Engineer: The target is the 50S ribosomal protein L7ae from Bacillota, with this sequence: MERSKTESYLGFARRAGKLTLGINGTAASKKVFLLVADEGASENSKKEIQKLRARFSCPLVWVEGLGGMVGKEGCRLAAVRDRGLAAAIGREHPEALQEEERP

The starting design is an 84-residue minibinder: MSERERREIREDIKINRTMARVVTKKVKEILGKPNPTKEELDEIEMLLLELIGLLEGSKAPENAEKVRARLERLLRKVRKKKAQ

In silico complex, binder last:
């Protein structure tokens, strides 16, 4: 199975110190350029993620299997702290960026 | 060449430069330490090798070659530091 470009970009961001994992770590971050959230997150987690999206005023994309992509099982949220990598990931998910919130 | 293809090439150039910039910043950060650990040097070597490999599939091969050449110079510096 091919590794997605999104997975590659997240890996680079993490190794370069530009990725924060988890809702609590994200809440403590200063600048976030993109939120990447796991589609399997609980409804309560999804509510918290949307609060963070509003607070940072940044795009949110939803992916399947985020934990596998970032190498941390159970991870439901990753915050991208680099503007260029955030843009690169966003280009891979243009339809998800057009959704504001699931009605 | 179609407008879609031209856009894809421009986007690949931007992505290649972004990844190179992020990786180069991390590499220079570690190399600038007075005593980087072997683990730190291994990490930046792996970052460079992974990005070099990703460039092989680029839709902008001339740009990818220029970026690759720059990354390979950095890789040589990392390997030299590891040998000290």
């Amino acid at each position: 199975m091919e590794r997605s470009k999104t997975e590659s970009y997240l890996g680079f961001a993490r190794r370069a110190g530009k990725l924060t994992l988890g809702i609590n770590g994200t809440a403590a971050s200063k600048k976030v350029f993109l939120l990447v959230a796991d589609e399997g997150a609980s409804e309560n987690s999804k509510k918290e993620i949307q609060k963070l999206r509003a607070r940072f005023s940044c795009p949110l994309v939803w992916v399947e299997g985020l934990g596998g992509m970032v190498g941390k099982e159970g991870c439901r949220l990753a915050a991208v702290r680099d503007r260029g990598l955030a843009a690169a990931i966003g280009r891979e998910h243009p339809e998800a960026l057009q959704e504001e919130e699931r009605p | 060449m179609s407008e879609r293809e031209r856009r894809e090439i421009r986007e690949d150039i931007k992505i290649n430069r972004t990844m190179a910039r992020v990786v180069t910043k991390k590499v220079k950060e570690i190399l600038g330490k007075p005593n980087p650990t072997k683990e730190e040097l291994d990490e930046i070597e792996m970052l460079l090798l992974e990005l070099i490999g990703l460039l092989e599939g680029s839709k902008a091969p001339e740009n990818a070659e220029k970026v690759r050449a720059r990354l390979e110079r950095l890789l040589r510096k990392v390997r030299k530091k590891k040998a000290q």

How does it sit on the target?

Analyst: Every structure and outcome here is a computed prediction, so real binding may differ. Two binder helices meet around the target's Phe12. From the first, Met19 and Val23 touch that ring, while Met19 also reaches target Tyr9, Val22 meets Ala16, Thr18 rests on Gly84 and Leu85, and Ile15 lies against Ala88. From the second, Leu47, Glu50, Leu51 and Leu54 all contact Phe12. Leu47 also touches target Arg15, and Glu50 forms salt bridges with Arg3 and Arg15.

Engineer: Compare each step with the incumbent, the best design so far. How would you characterise the impact of M19W on the bound state?

Analyst: It is predicted to be destabilised. Methionine fits against target Tyr9 and Phe12, whereas the tryptophan variant cannot be placed reliably. Its rigid double ring may be too bulky here.

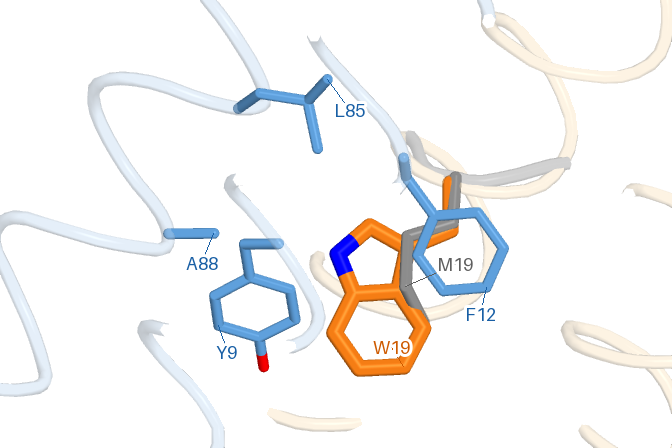
M19W laid onto the earlier design's pose, with the old side chain gray, the new one orange, and target Tyr9, Phe12, Leu85 and Ala88 blue. The close-ups each come from a single predicted structure, whose polar contacts are dashed; the description keeps to bonds found in a majority of the models.

Engineer: Would E50L hurt the binder's grip?

Analyst: Yes, it is expected to weaken binding. Leucine cannot replace the glutamate's salt bridges to target Arg3 and Arg15. That is a plausible cause, though the variant has no dependable pose to inspect.

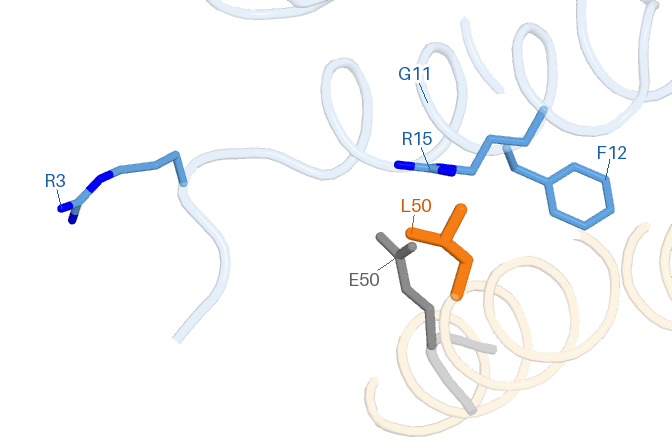
E50L beside target Arg3, Gly11, Phe12 and Arg15.

Engineer: Label T18Y as gain, loss or neutral for binding.

Analyst: About neutral, as modelled. Threonine rests on target Gly84 and Leu85, while tyrosine lies against Asp82 and hydrogen-bonds to it. Binder Ile15 picks up Gly84 and Leu85, but binder Leu54 leaves target Phe12, so the changes may cancel.

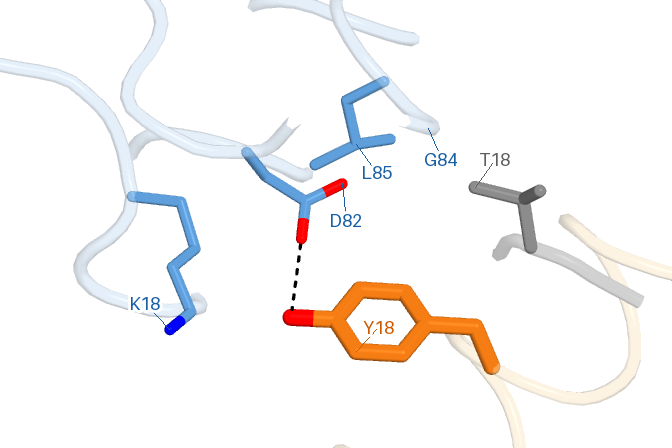
T18Y with target Lys18, Asp82, Gly84 and Leu85.

Engineer: Would you expect V22S to help the binder engage?

Analyst: No, predicted engagement is much the same. Valine sits against target Ala16, and the smaller, polar serine only grazes Ala16 and Arg15. That suggests valine contributes little in the starting design, which remains the incumbent.

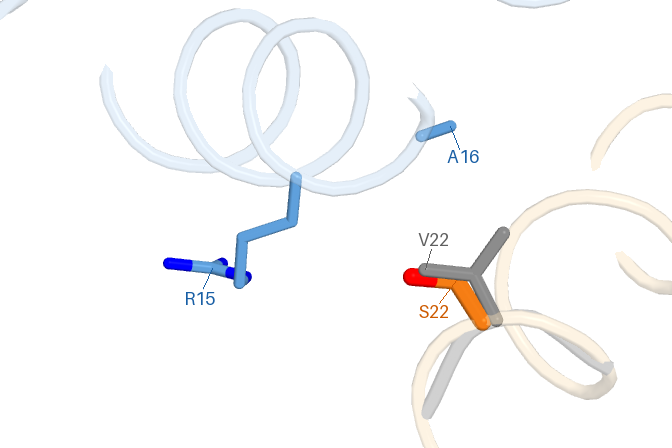
V22S near target Arg15 and Ala16, with the old binder laid onto the new pose.

Engineer: What does L51G do to the bound state?

Analyst: It is predicted to be greatly stabilised, and this variant becomes the incumbent. Leucine presses on target Phe12, which glycine hardly reaches. Binder Met19 loses target Tyr9, but binder Met46 and Glu50 now pack against target Arg15, and binder Leu47 against Ala16. Glycine usually costs helix stability, so I infer that removing an obstructive side chain lets the helix settle well enough to outweigh that.

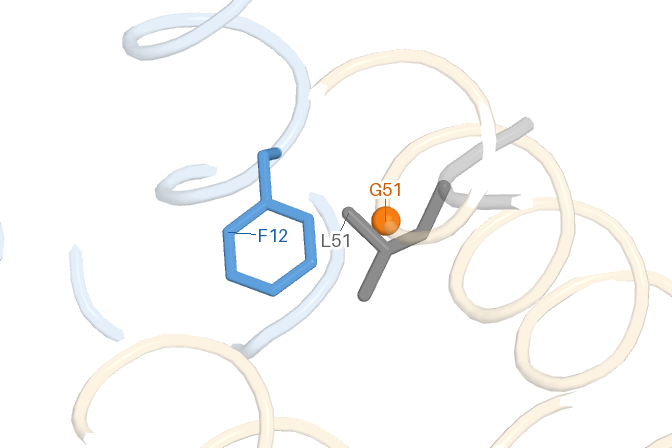
L51G beside target Phe12.

Engineer: Would I15L together with L47K hurt the grip?

Analyst: Yes, the pair is predicted to weaken binding. At binder position 15, leucine keeps target Tyr9 and Ala88 and exchanges Arg91 for Gly84 and Leu85. At 47, lysine gives up target Phe12 and Ala16 and puts a positive charge beside Arg15. Binder Arg21 also loses its salt bridge to target Asp82. The lysine looks costly, but this step cannot separate the edits.

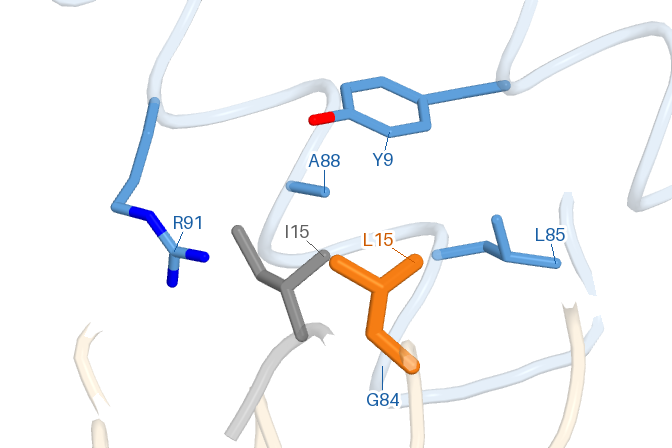
I15L among target Tyr9, Gly84, Leu85, Ala88 and Arg91.

Engineer: Is V22L with M46K a gain, a loss or neutral?

Analyst: A predicted gain, and both edits join L51G in the incumbent. Going into this step, binder Val22 touches target Phe12. Leucine keeps that contact and extends to Lys18, Asp82 and Leu85. Binder Lys46 lies against target Arg15 as methionine does, despite their like charges. Fuller packing at 22 is an appealing explanation, but neither edit is tested alone.

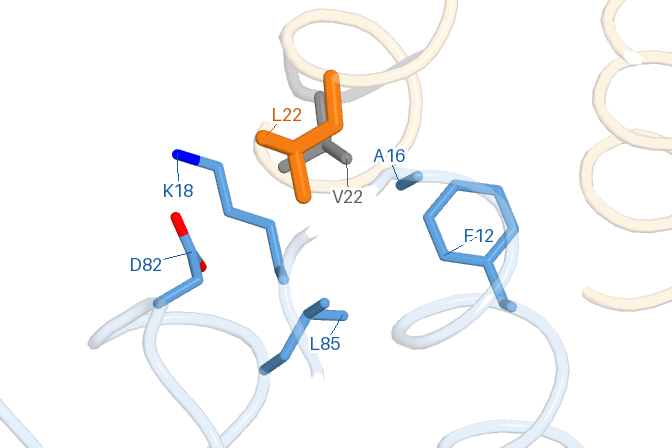
V22L with target Phe12, Ala16, Lys18, Asp82 and Leu85.

Engineer: Should L54Q help the binder engage?

Analyst: No, it is expected to hinder engagement. Leucine covers target Ser8, Tyr9 and Phe12, while glutamine offers only a hydrogen bond to Ser8. The salt bridges from binder Asp12 to target Arg91 and from binder Glu43 to target Arg15 also go. A polar bond seems a poor trade for nonpolar contact with those rings.

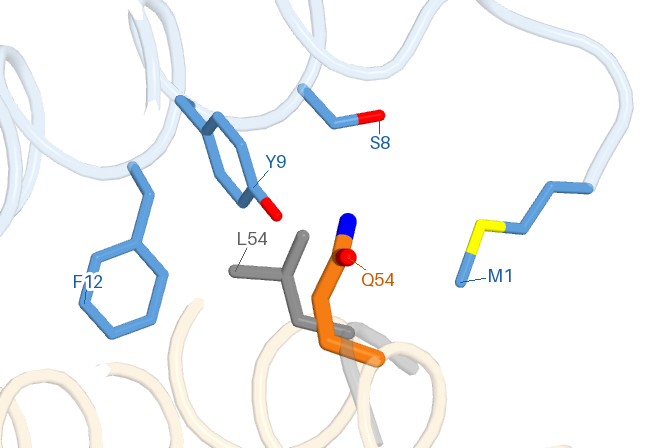
L54Q near target Met1, Ser8, Tyr9 and Phe12.

Engineer: How would you characterise the bound state with D12P and L54P?

Analyst: Strongly destabilised, in the prediction. Binder Asp12's bridge to target Arg91 disappears, as does binder Leu54's packing against Ser8, Tyr9 and Phe12, and neither proline keeps a lasting contact. Proline lacks the backbone hydrogen that helices use for bonding, so either edit may also distort its helix.

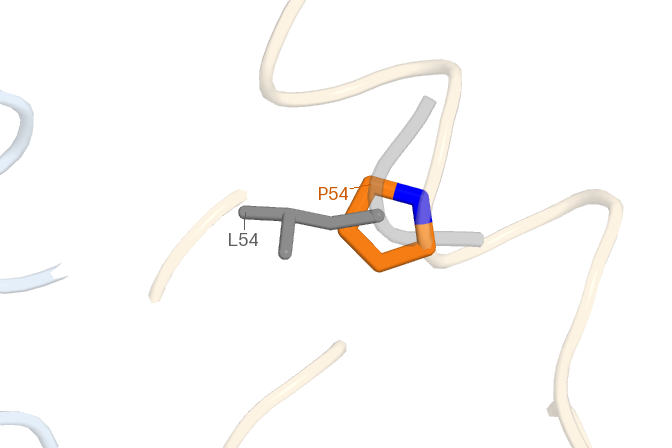
L54P with the old binder laid onto the new pose and no target residue near enough to draw.

Engineer: Would K46W loosen the grip?

Analyst: No, computed binding holds roughly steady, and the incumbent keeps lysine. Tryptophan still lies on target Arg15 and removes the like-charge pairing. Meanwhile, binder Asp12 loses its bridge to target Arg91, which may offset any benefit.

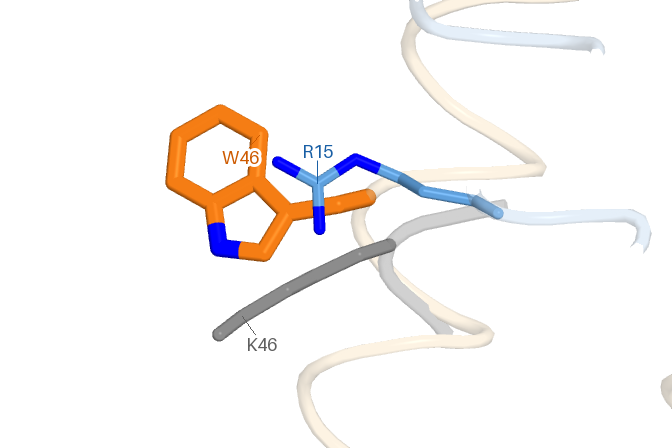
K46W beside target Arg15.

Engineer: Gain, loss or neutral for L47V?

Analyst: A predicted loss. Leucine spans target Phe12, Arg15 and Ala16, and valine falls short of Ala16. Its shorter reach, perhaps with its weaker preference for helices, could account for the result.

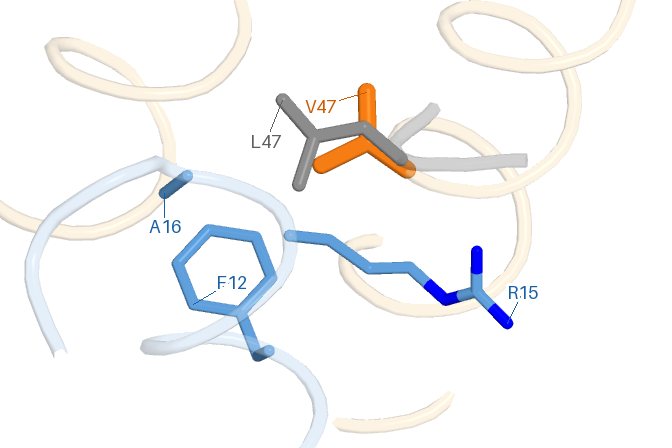
L47V with target Phe12, Arg15 and Ala16.

Engineer: Would you expect K46E to help engagement?

Analyst: No, it is predicted to hinder it. Both side chains lie against target Arg15. Glutamate removes the like-charge pairing, which sounds favorable, but no salt bridge appears. The contacts do not explain this loss.

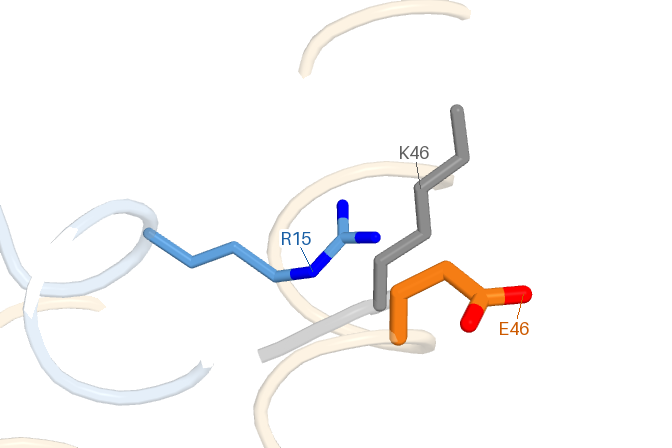
K46E next to target Arg15.

Engineer: How does L22W affect the bound state?

Analyst: It is heavily destabilised, as modelled. Leucine nestles among target Phe12, Lys18, Asp82 and Leu85, whereas tryptophan rests on Arg15 and the binder shifts. Binder Thr18 leaves target Gly84 and Leu85, and binder Arg21 loses its bridge to Asp82. The ring probably cannot fit where leucine sits.

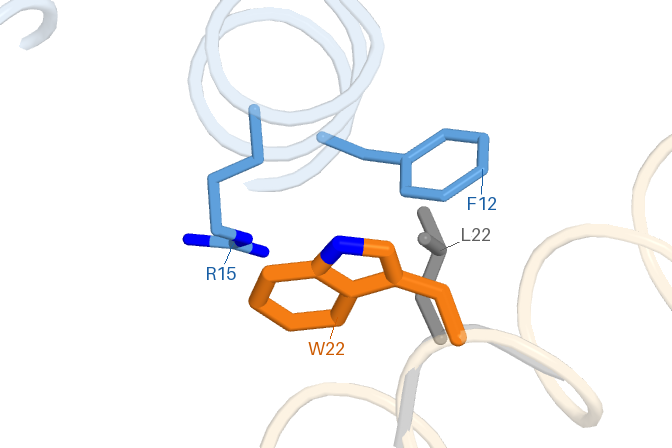
L22W near target Phe12 and Arg15, with the old binder laid onto the new pose.

Engineer: Would L22Y hurt the grip?

Analyst: Yes, predicted binding is far weaker. In place of leucine's defined seat between target Phe12 and Leu85, there is no trustworthy bound arrangement. Crowding by the ring is plausible, but there are no new contacts to check it against.

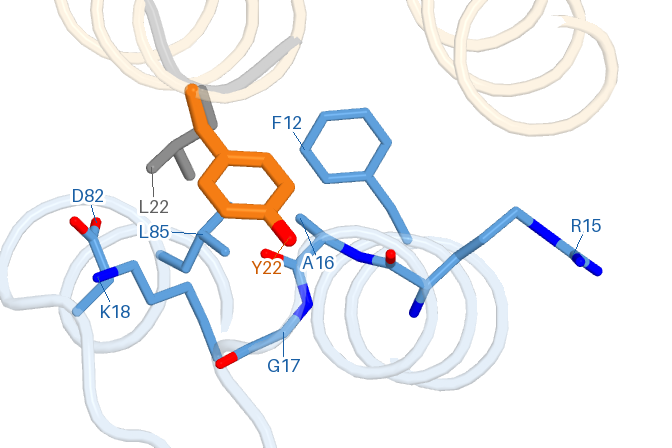
L22Y laid onto the earlier design's pose, among target residues including Phe12, Lys18, Asp82 and Leu85.

Engineer: How would you label L22F?

Analyst: A large predicted loss. Phenylalanine keeps target Lys18, Asp82 and Leu85 but exchanges Phe12 for Ala16. Binder Glu50 gains contacts with target Arg3 and Ser8, while binder Lys46 leaves target Arg15. Since all three aromatics fare badly, size and shape seem to matter here more than hydrophobicity alone.

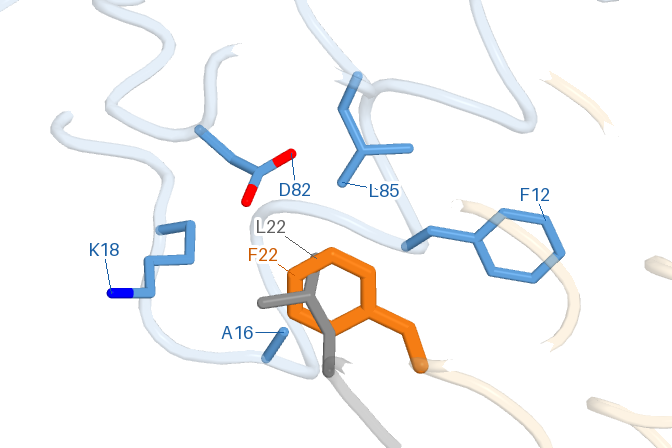
L22F with target Phe12, Ala16, Lys18, Asp82 and Leu85.

Engineer: Should E43D help the binder engage?

Analyst: No, modelled engagement is essentially unaffected, so glutamate stays. Aspartate is shorter but makes the same salt bridge to target Arg15, suggesting that either length serves.

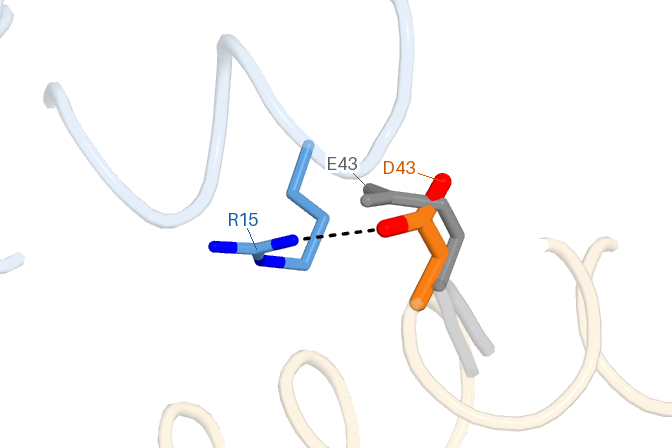
E43D beside target Arg15.

Engineer: What is the impact of M19L on the bound state?

Analyst: It is predicted to be stabilised, and the edit enters the incumbent. Methionine and leucine both touch target Phe12, so the contacts do not show why. Leucine is less flexible and may give up less freedom on binding.

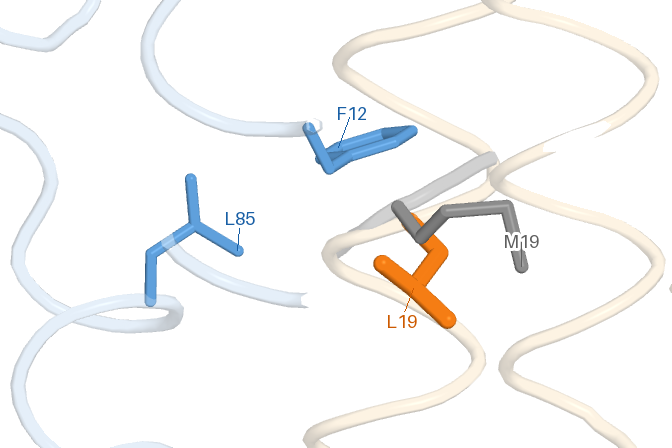
M19L with target Phe12 and Leu85.

Engineer: Which design is best overall?

Analyst: The one carrying M19L, V22L, M46K and L51G, which is predicted to be far better than the start: MSERERREIREDIKINRTLARLVTKKVKEILGKPNPTKEELDEIEKLLLEGIGLLEGSKAPENAEKVRARLERLLRKVRKKKAQ

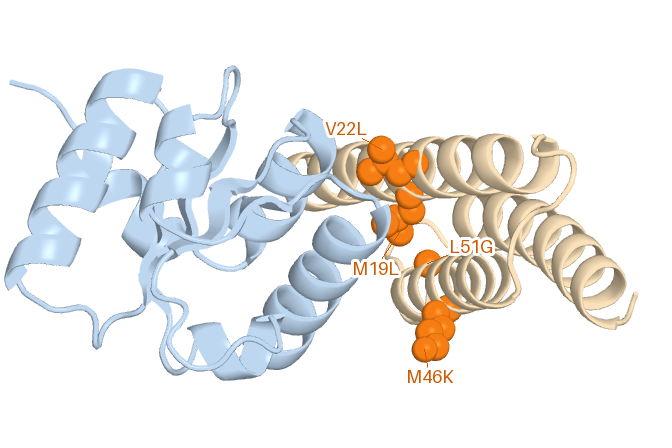
The whole final complex, with the target pale blue, the binder pale orange, and side chains that differ from the start as orange spheres.

Engineer: What does this target want from a binder?

Analyst: The predictions favor medium-sized aliphatic side chains around target Phe12, with leucine at binder positions 19, 22, 47 and 54, alongside Val23. They also favor leaving room at 51, where glycine gives the largest gain. Binder Ile15 and Thr18 extend the interface over target Tyr9, Gly84, Leu85 and Ala88, and tyrosine is tolerated at 18 in the starting design.

Around that core, the favored design pairs opposite charges: binder Glu43 and Glu50 with target Arg15, binder Glu11 and Asp12 with target Arg91, and binder Arg21 with target Asp82. Either acid works at 43. Charge alone is a poor guide at 46, where lysine and tryptophan fare alike and glutamate does worse.

The predictions argue against aromatics at 22, tryptophan at 19, shortening 47 to valine, replacing the acid at 50 with leucine, and polar glutamine at 54. Lysine at 47 and prolines within the helices also look unfavorable, though that evidence comes only from paired edits.